User: The target is a cupin domain-containing protein from Chloroflexota.

Target sequence: MLLRKLRQDMAFGGVAMFICHYTEVPAEKIEGISGVTVRWLIGKKEGAPNFSFRIFEMEPGAVIPLHNHDWEHEVFVLAGQGTVKVADEEALVKEGDFIFIPPGVEHQFINGGDEVFRFICIIPLKGDTRP

Starting nanobody, numbered sequentially along the chain: QVQLVESGGGLVQAGGSLRLSCAASRSDFTILYFGWYRQAPGKQRELVADILISGSTYYADSVKGRFTIARDNAKNTAYLQMNSLKPEDTAVYYCNAIVRRGGATELWGQGTQVTVSS

This is the structural model for those sequences.
């Protein structure tokens, strides 16, 4: 994978702009969840101070299990369609839809379609529990 | 309505084998996902193995090399072949499926007991 970036040695550790097509960032499998990958585009490793910017891809039939946590999700659907469950509400979402999931609210994603379900997911850095 | 029926559980000696089956009650639906979960007394339900319509599979580390999941799409049935069974595999095994019916519907079976004696 190649990242196009402008970087200089900086006395105070500045971060240069970089540009990369999301497909050049490796898709990572999620332990215990079949048919789901995540690409960590911008976050801690890239020097972003506030948010983690990720792309999820779900194969047909894949499930991100029902869960909750103390941070929010901001979601934008890039391709395909999926079923989103938030608290007791359930909705079919498709390309171009956006979704807000409040902190502490149970949620689940299911791809009941026959194409990949791809979406952007933004979380605060406190939700990024990677070492 | 589509129902999942598990079968093939029972009592087996350590080192033995069992084959679980999970059959959907109808063949006119697409089953996108089959999963086998298990729950031992006093423990949380855990994913054992699953298989997507693509043929992609996952196995928990505790069963890799011993268990094999397969599906027969013509019969809307999944199988879990369990070899080299250990007492710690003792649990109720549940079938899980994602069925396409316009949207997606998650289904669970009633469970089948597997008991492995030492």
């Amino acid at each position: 994978m190649l990242l196009r970036k402008l970087r200089q040695d900086m006395a105070f550790g500045g971060v240069a702009m970089f540009i990369c097509h999301y497909t050049e960032v490796p898709a990572e499998k999620i332990e215990g969840i079949s048919g789901v990958t995540v690409r960590w585009l911008i976050g801690k490793k890239e020097g972003a101070p506030n948010f983690s910017f990720r792309i999820f891809e779900m194969e047909p039939g894949a499930v991100i299990p029902l869960h909750n946590h103390d941070w929010e999700h901001e979601v934008f659907v890039l391709a395909g369609q999926g079923t989103v469950k938030v608290a007791d509400e359930e909705a079919l979402v498709k390309e171009g839809d956006f979704i807000f999931i409040p902190p502490g609210v149970e949620h689940q994603f299911i791809n009941g379609g026959d194409e990949v379900f791809r979406f952007i997911c933004i979380i605060p850095l406190k939700g990024d529990t990677r070492p | 309505q589509v129902q999942l029926v598990e079968s093939g559980g029972g009592l087996v000696q350590a080192g033995g084998s069992l084959r679980l089956s999970c059959a959907a009650s109808r063949s006119d639906f697409t089953i996108l996902y089959f999963g086998w979960y298990r729950q031992a007394p006093g423990k949380q339900r855990e994913l054992v193995a699953d298989i997507l319509i693509s043929g992609s599979t996952y196995y928990a580390d505790s069963v890799k090399g011993r268990f094999t999941i397969a599906r027969d799409n013509a019969k809307n049935t999944a199988y879990l072949q369990m070899n080299s069974l250990k007492p710690e595999d003792t649990a109720v095994y549940y079938c899980n499926a994602i069925v396409r019916r316009g949207g997606a519907t998650e289904l669970w079976g009633q469970g089948t007991q597997v008991t492995v004696s030492s």

Expert: All structures and outcomes here are computed predictions, and none has been confirmed by experiment.

User: The first trial is L52K, in the binder's CDR2. What happens?

Expert: L52 rests against the target's S34, E59 and G61. With lysine there, computed binding goes down, and the model finds no reliable binding arrangement. Although E59 offers an opposite charge, this spot probably suits a nonpolar side chain better.

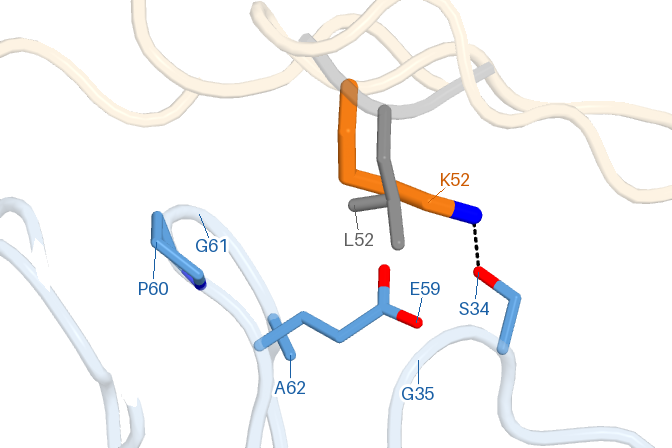
L52K is shown near target S34, E59 and G61, with the old side chain gray, the new one orange and target residues blue. The close-ups each come from a single predicted structure, whose polar contacts are dashed; some don't hold up in repeat predictions, and the text doesn't count them.

User: What about L52V+E106R?

Expert: This changes the same leucine, along with E106 in CDR3, which grazes target Q108. The pair scores below the starting design, again without a dependable placement. Valine may be too short to replace leucine, but its effect cannot be separated from the charge reversal at 106.

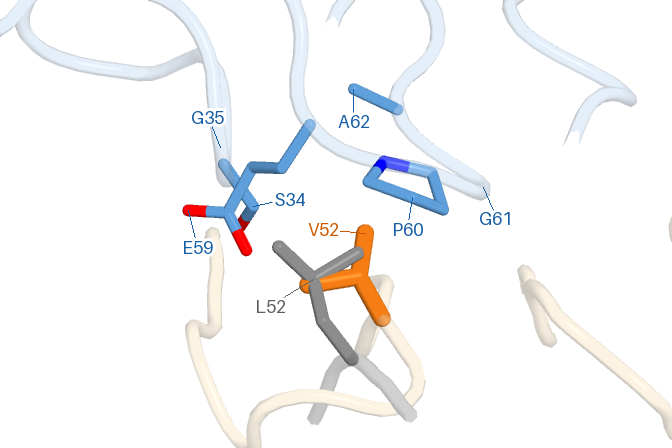
L52V is drawn with target S34, E59 and G61.

User: What does Y33R do in CDR1?

Expert: Y33 lies against target G61. The mutation is predicted to strengthen binding greatly, and this design becomes the baseline. R33 keeps the G61 contact and reaches V63, while the binder's R100 gains contact with target D114. No salt bridge appears for R33, so its long, flexible chain may matter more than its charge.

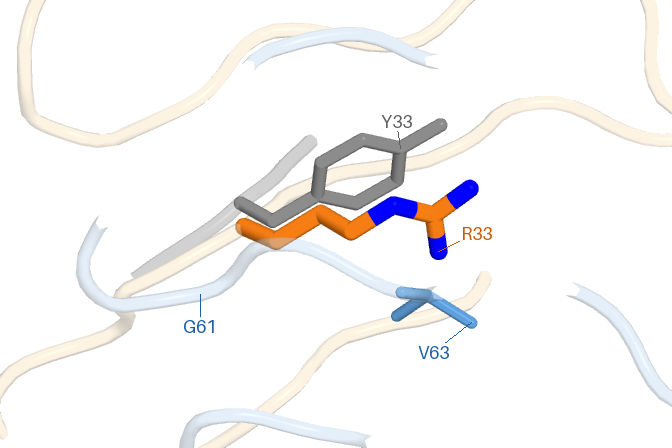
Y33R is shown beside target G61 and V63.

User: How does S54D fare in CDR2?

Expert: S54 forms a hydrogen bond with target E59. Computed binding drops sharply. D54 has no lasting contact, the binder's L52 loses target S34 and E59, and its L32 loses P60. A likely cause is repulsion between the aspartate and E59, which unsettles the neighboring packing.

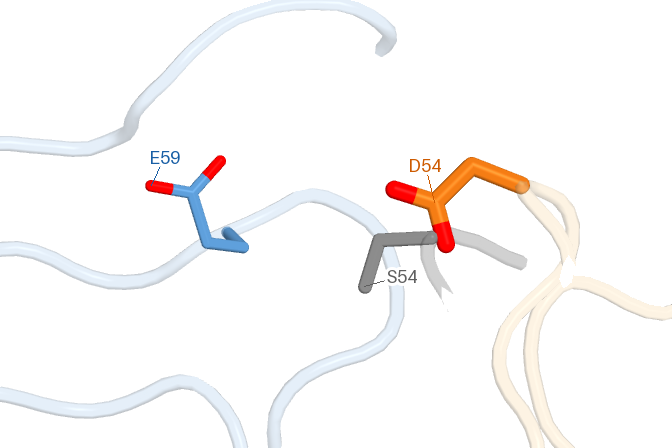
S54D appears with target E59.

User: And I53S, next door?

Expert: I53 only brushes target P60. The mutant scores below the baseline. Serine brushes P60 too, but the binder's L52 loses target S34 and its R100 loses the packing against D114. The isoleucine may support the shape of the loop, a role its direct contacts would not reveal.

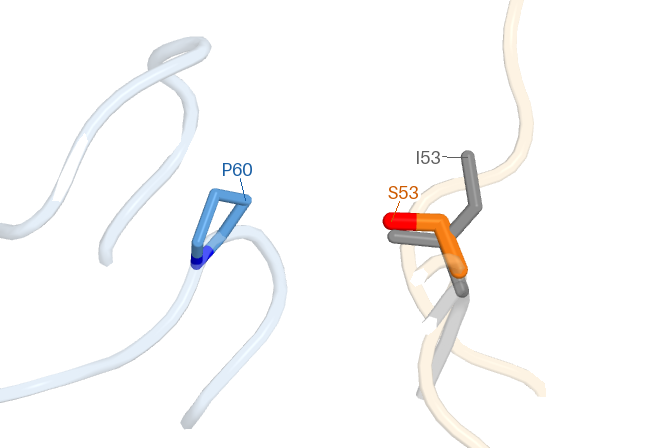
I53S is drawn next to target P60.

User: What comes of L52H+I53V+Y58A+I98T?

Expert: In CDR2, L52 sits against target S34, E59 and A62, I53 skims P60, and Y58 leans on G32. In CDR3, I98 covers target V63 and I110. Together the mutations are predicted to weaken binding severely, and no trustworthy complex emerges. Shrinking or polarizing so many packing residues plausibly removes too much support, though no single mutation can be blamed.

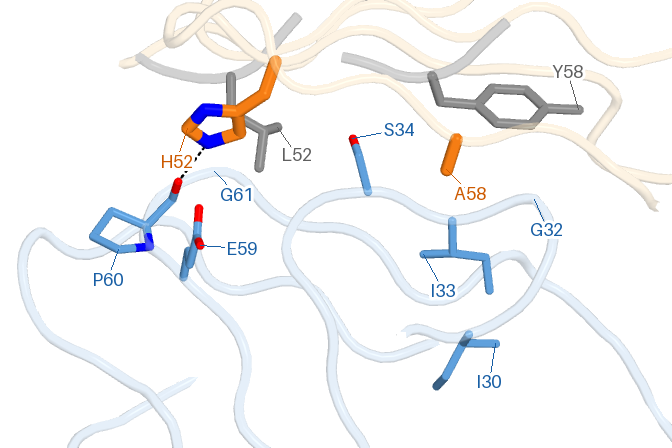
L52H and Y58A are shown with target G32, S34, E59 and G61.

User: What is the result of Y58N+R100K?

Expert: Y58 leans on target G32, and R100 makes a salt bridge with target D114. Computed binding goes up, so both mutations join Y33R in the baseline. N58 fits against target G32, I33 and S34, hydrogen bonding to the backbone of G32 and, through its own backbone, to S34. K100 preserves the salt bridge. A small amide could suit this loop's exposed backbone better than a bulky ring, but neither mutation is tested alone.

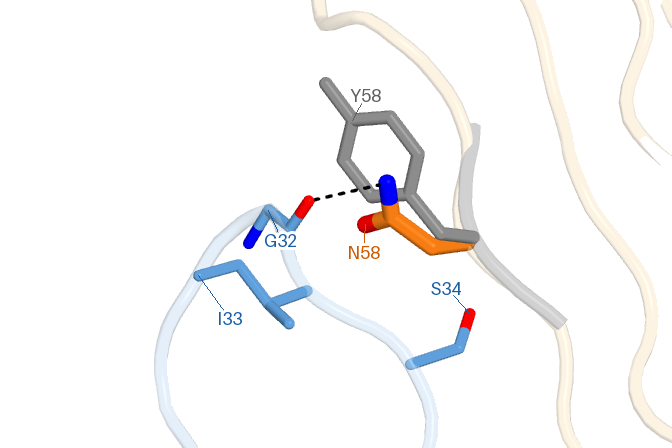
Y58N is shown along target G32, I33 and S34.

User: How about S56G+I98L+G103V+E106N?

Expert: S56, in CDR2, hydrogen bonds to target E59, and I98 covers V63 and I110. In CDR3, G103 lightly touches target T83, L92 and G112, while E106 grazes K85. The combination scores below the baseline. G56 loses the hydrogen bond and only skims S34, and L98 trades V63 for G61. V103 has no lasting contact, N106 brushes I110, and the binder's A104 moves from I110 to G112. The missing bond and rearranged packing could both contribute.

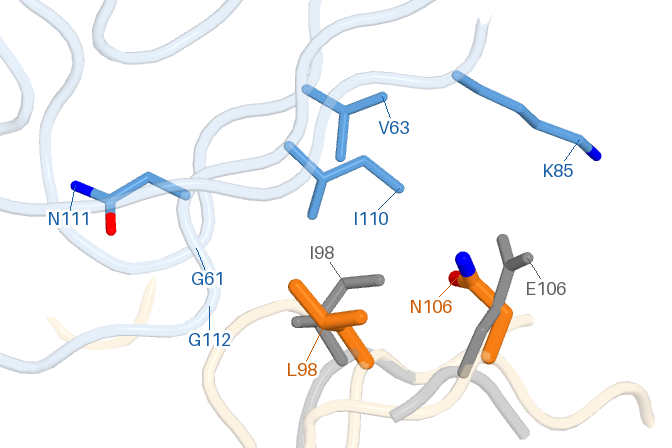
I98L and E106N are drawn with target G61, V63, K85 and I110.

User: What does S56N do on its own?

Expert: It replaces a serine that hydrogen bonds to target E59. Computed binding is essentially unchanged, and the baseline keeps S56. Asparagine bonds to E59 as well, suggesting that either small, neutral donor can serve here.

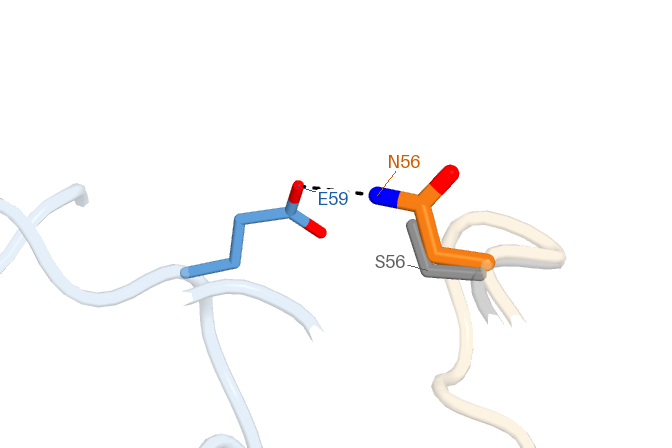
S56N appears beside target E59.

User: What happens with L52M+S54N?

Expert: L52 nestles against target S34, E59, G61 and A62, and S54 hydrogen bonds to E59. This design scores far below the baseline. M52 loses E59, and N54 hardly reaches it. The binder's S56 also loses its E59 bond, and N58 lets go of S34. New contacts from binder I98 to target G61 and binder E106 to target I110 do not compensate. The longer side chains may disturb the close fit of CDR2.

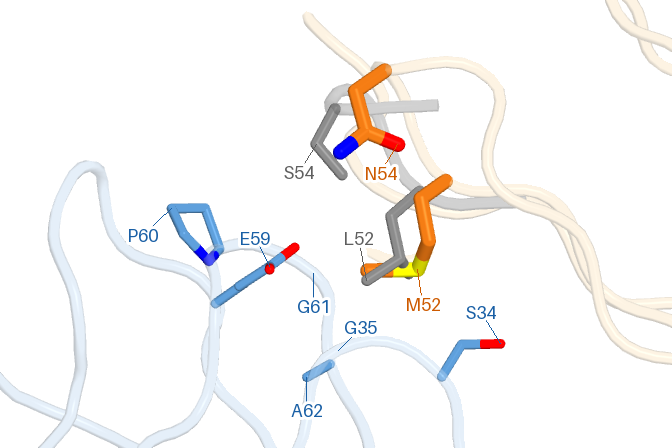
L52M and S54N are shown with target S34, E59, G61 and A62.

User: And I98Q+G103A?

Expert: I98 covers target V63 and I110, while G103 has only faint contact with T83, L92 and G112. The pair is predicted to weaken binding. Q98 leaves V63 and I110, touching G61 and hydrogen bonding to the backbone of N111. A103 skims target T83 and E90, and the binder's R33 loses V63. The polar bond may be a poor exchange for nonpolar packing, although G103A could share the cost.

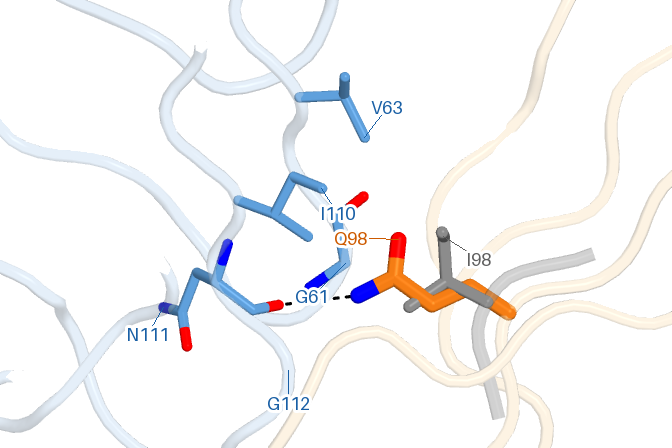
I98Q is drawn with target G61, V63, I110 and N111.

User: How does S56N+E106F compare?

Expert: S56 bonds to target E59, and E106 just reaches target K85. Computed binding goes down. N56 keeps the bond, and F106 settles on target I110, while the binder's I98 loses both V63 and I110. Since S56N alone makes little difference, E106F or the pairing is the likely cause. The ring may displace I98, but the contacts do not establish that this explains the drop.

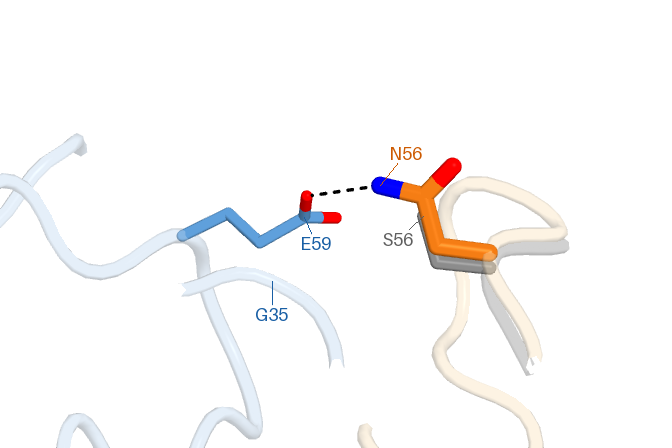
S56N is shown near target G35 and E59.

User: What about S54N alone?

Expert: Here only the serine at 54, bonded to target E59, changes. The mutant scores below the baseline. N54 still bonds to E59, but the binder's L52 loses its contact with that residue. Position 54 thus seems to need serine's small size as well as a donor. The steeper predicted fall with L52M+S54N suggests that methionine adds a penalty.

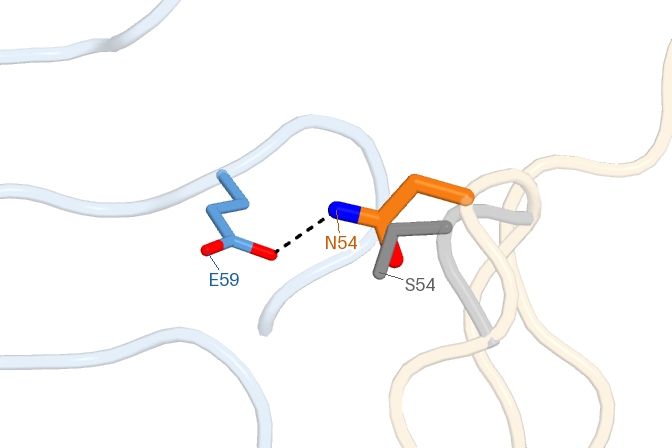
S54N is drawn beside target E59.

User: What follows from D50G+S56L?

Expert: Both CDR2 residues make hydrogen bonds, D50 to target S34 and S56 to target E59. Computed binding falls steeply, and the model cannot place the nanobody with confidence. Neither new residue can make a side-chain hydrogen bond, which probably costs the loop its anchoring, though their separate effects are unknown.

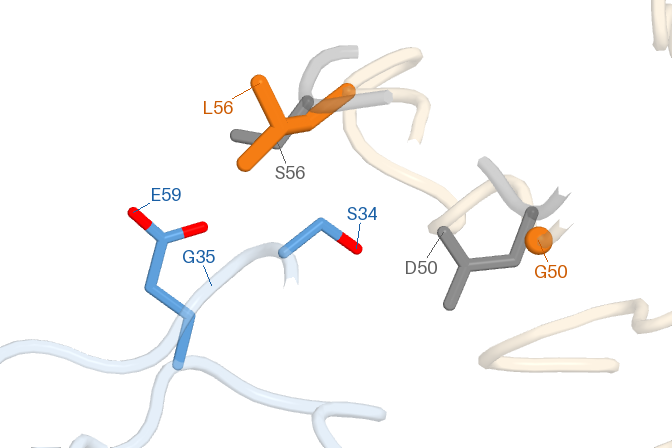
S56L and D50G appear with target S34, G35 and E59.

User: How does R33N turn out?

Expert: R33 stretches across target G61 and V63. Asparagine is predicted to weaken binding. It stays against G61 and adds a hydrogen bond to that backbone, but no longer reaches V63. Tyrosine also misses V63, which supports the inference that reach is what favors arginine.

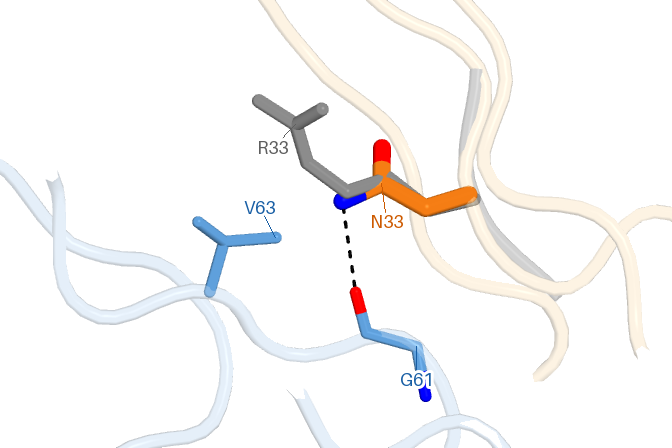
R33N is shown with target G61 and V63.

User: What does T30R+V99A+G103E+E106Y do?

Expert: T30 in CDR1 and V99 in CDR3 have no lasting target contacts. G103 skims target T83, L92 and G112, and E106 grazes K85. The set scores above the baseline and replaces it. R30 forms a salt bridge with target D114 and Y106 rests on I110, while A99 and E103 make no persistent contact. The binder's I98 shifts from V63 and I110 to G61, its K100 gains G113, its A104 gains G112, and its L32 loses G61.

The new salt bridge is a plausible contributor, but no mutation is isolated. Y106 takes over I110 much as F106 does, with the opposite overall outcome, so that exchange alone explains neither result.

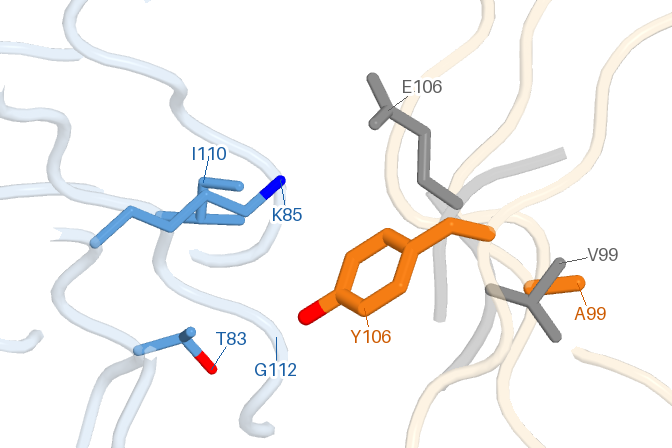
E106Y and V99A are drawn with target T83, K85, I110 and G112.

User: Which design is best overall?

Expert: The one carrying T30R+Y33R+Y58N+V99A+R100K+G103E+E106Y. It scores far above the start, and its interface is modelled with confidence.

Final sequence: QVQLVESGGGLVQAGGSLRLSCAASRSDFRILRFGWYRQAPGKQRELVADILISGSTNYADSVKGRFTIARDNAKNTAYLQMNSLKPEDTAVYYCNAIAKRGEATYLWGQGTQVTVSS

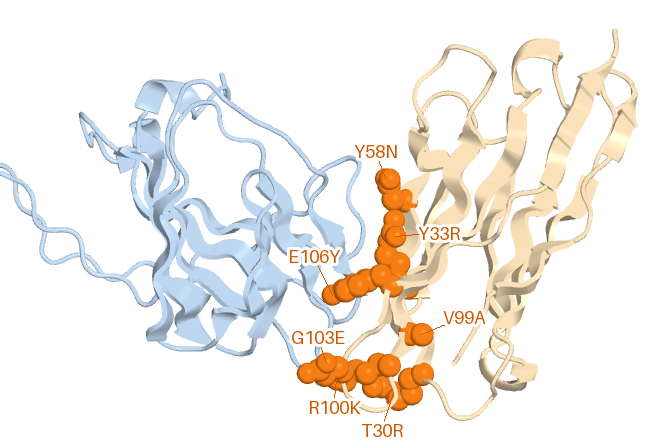
The whole final complex is shown with the target pale blue, the binder pale orange and the side chains that differ from the start as orange spheres.

User: What does this target want from a binder?

Expert: The predictions favor a closely fitted CDR2 against the target's G32 to S34 loop and E59. That means leucine at 52 for packing, serine at 54 and serine or asparagine at 56 to bond with E59, and D50 to bond with S34. Isoleucine at 53 appears to help indirectly. A small amide at 58 suits the loop's backbone, though its benefit is seen only together with R100K.

In CDR1, the clearest predicted gain comes from arginine at 33, spanning target G61 and V63, while L32 covers P60 and G112. The best design also places the positive R30 and K100 by target D114, I98 against G61, A104 against G112 and the aromatic Y106 on I110. The evidence for these is less direct, because none is changed alone.

The predictions argue against a negative charge or a larger residue at 54, lysine at 52, serine at 53, asparagine at 33, and removing the hydrogen bonds at 50 and 56 together. Other replacements for L52 or I98 also lower computed binding, though only as parts of combinations. Gaining a hydrogen bond is not enough when nearby packing is lost.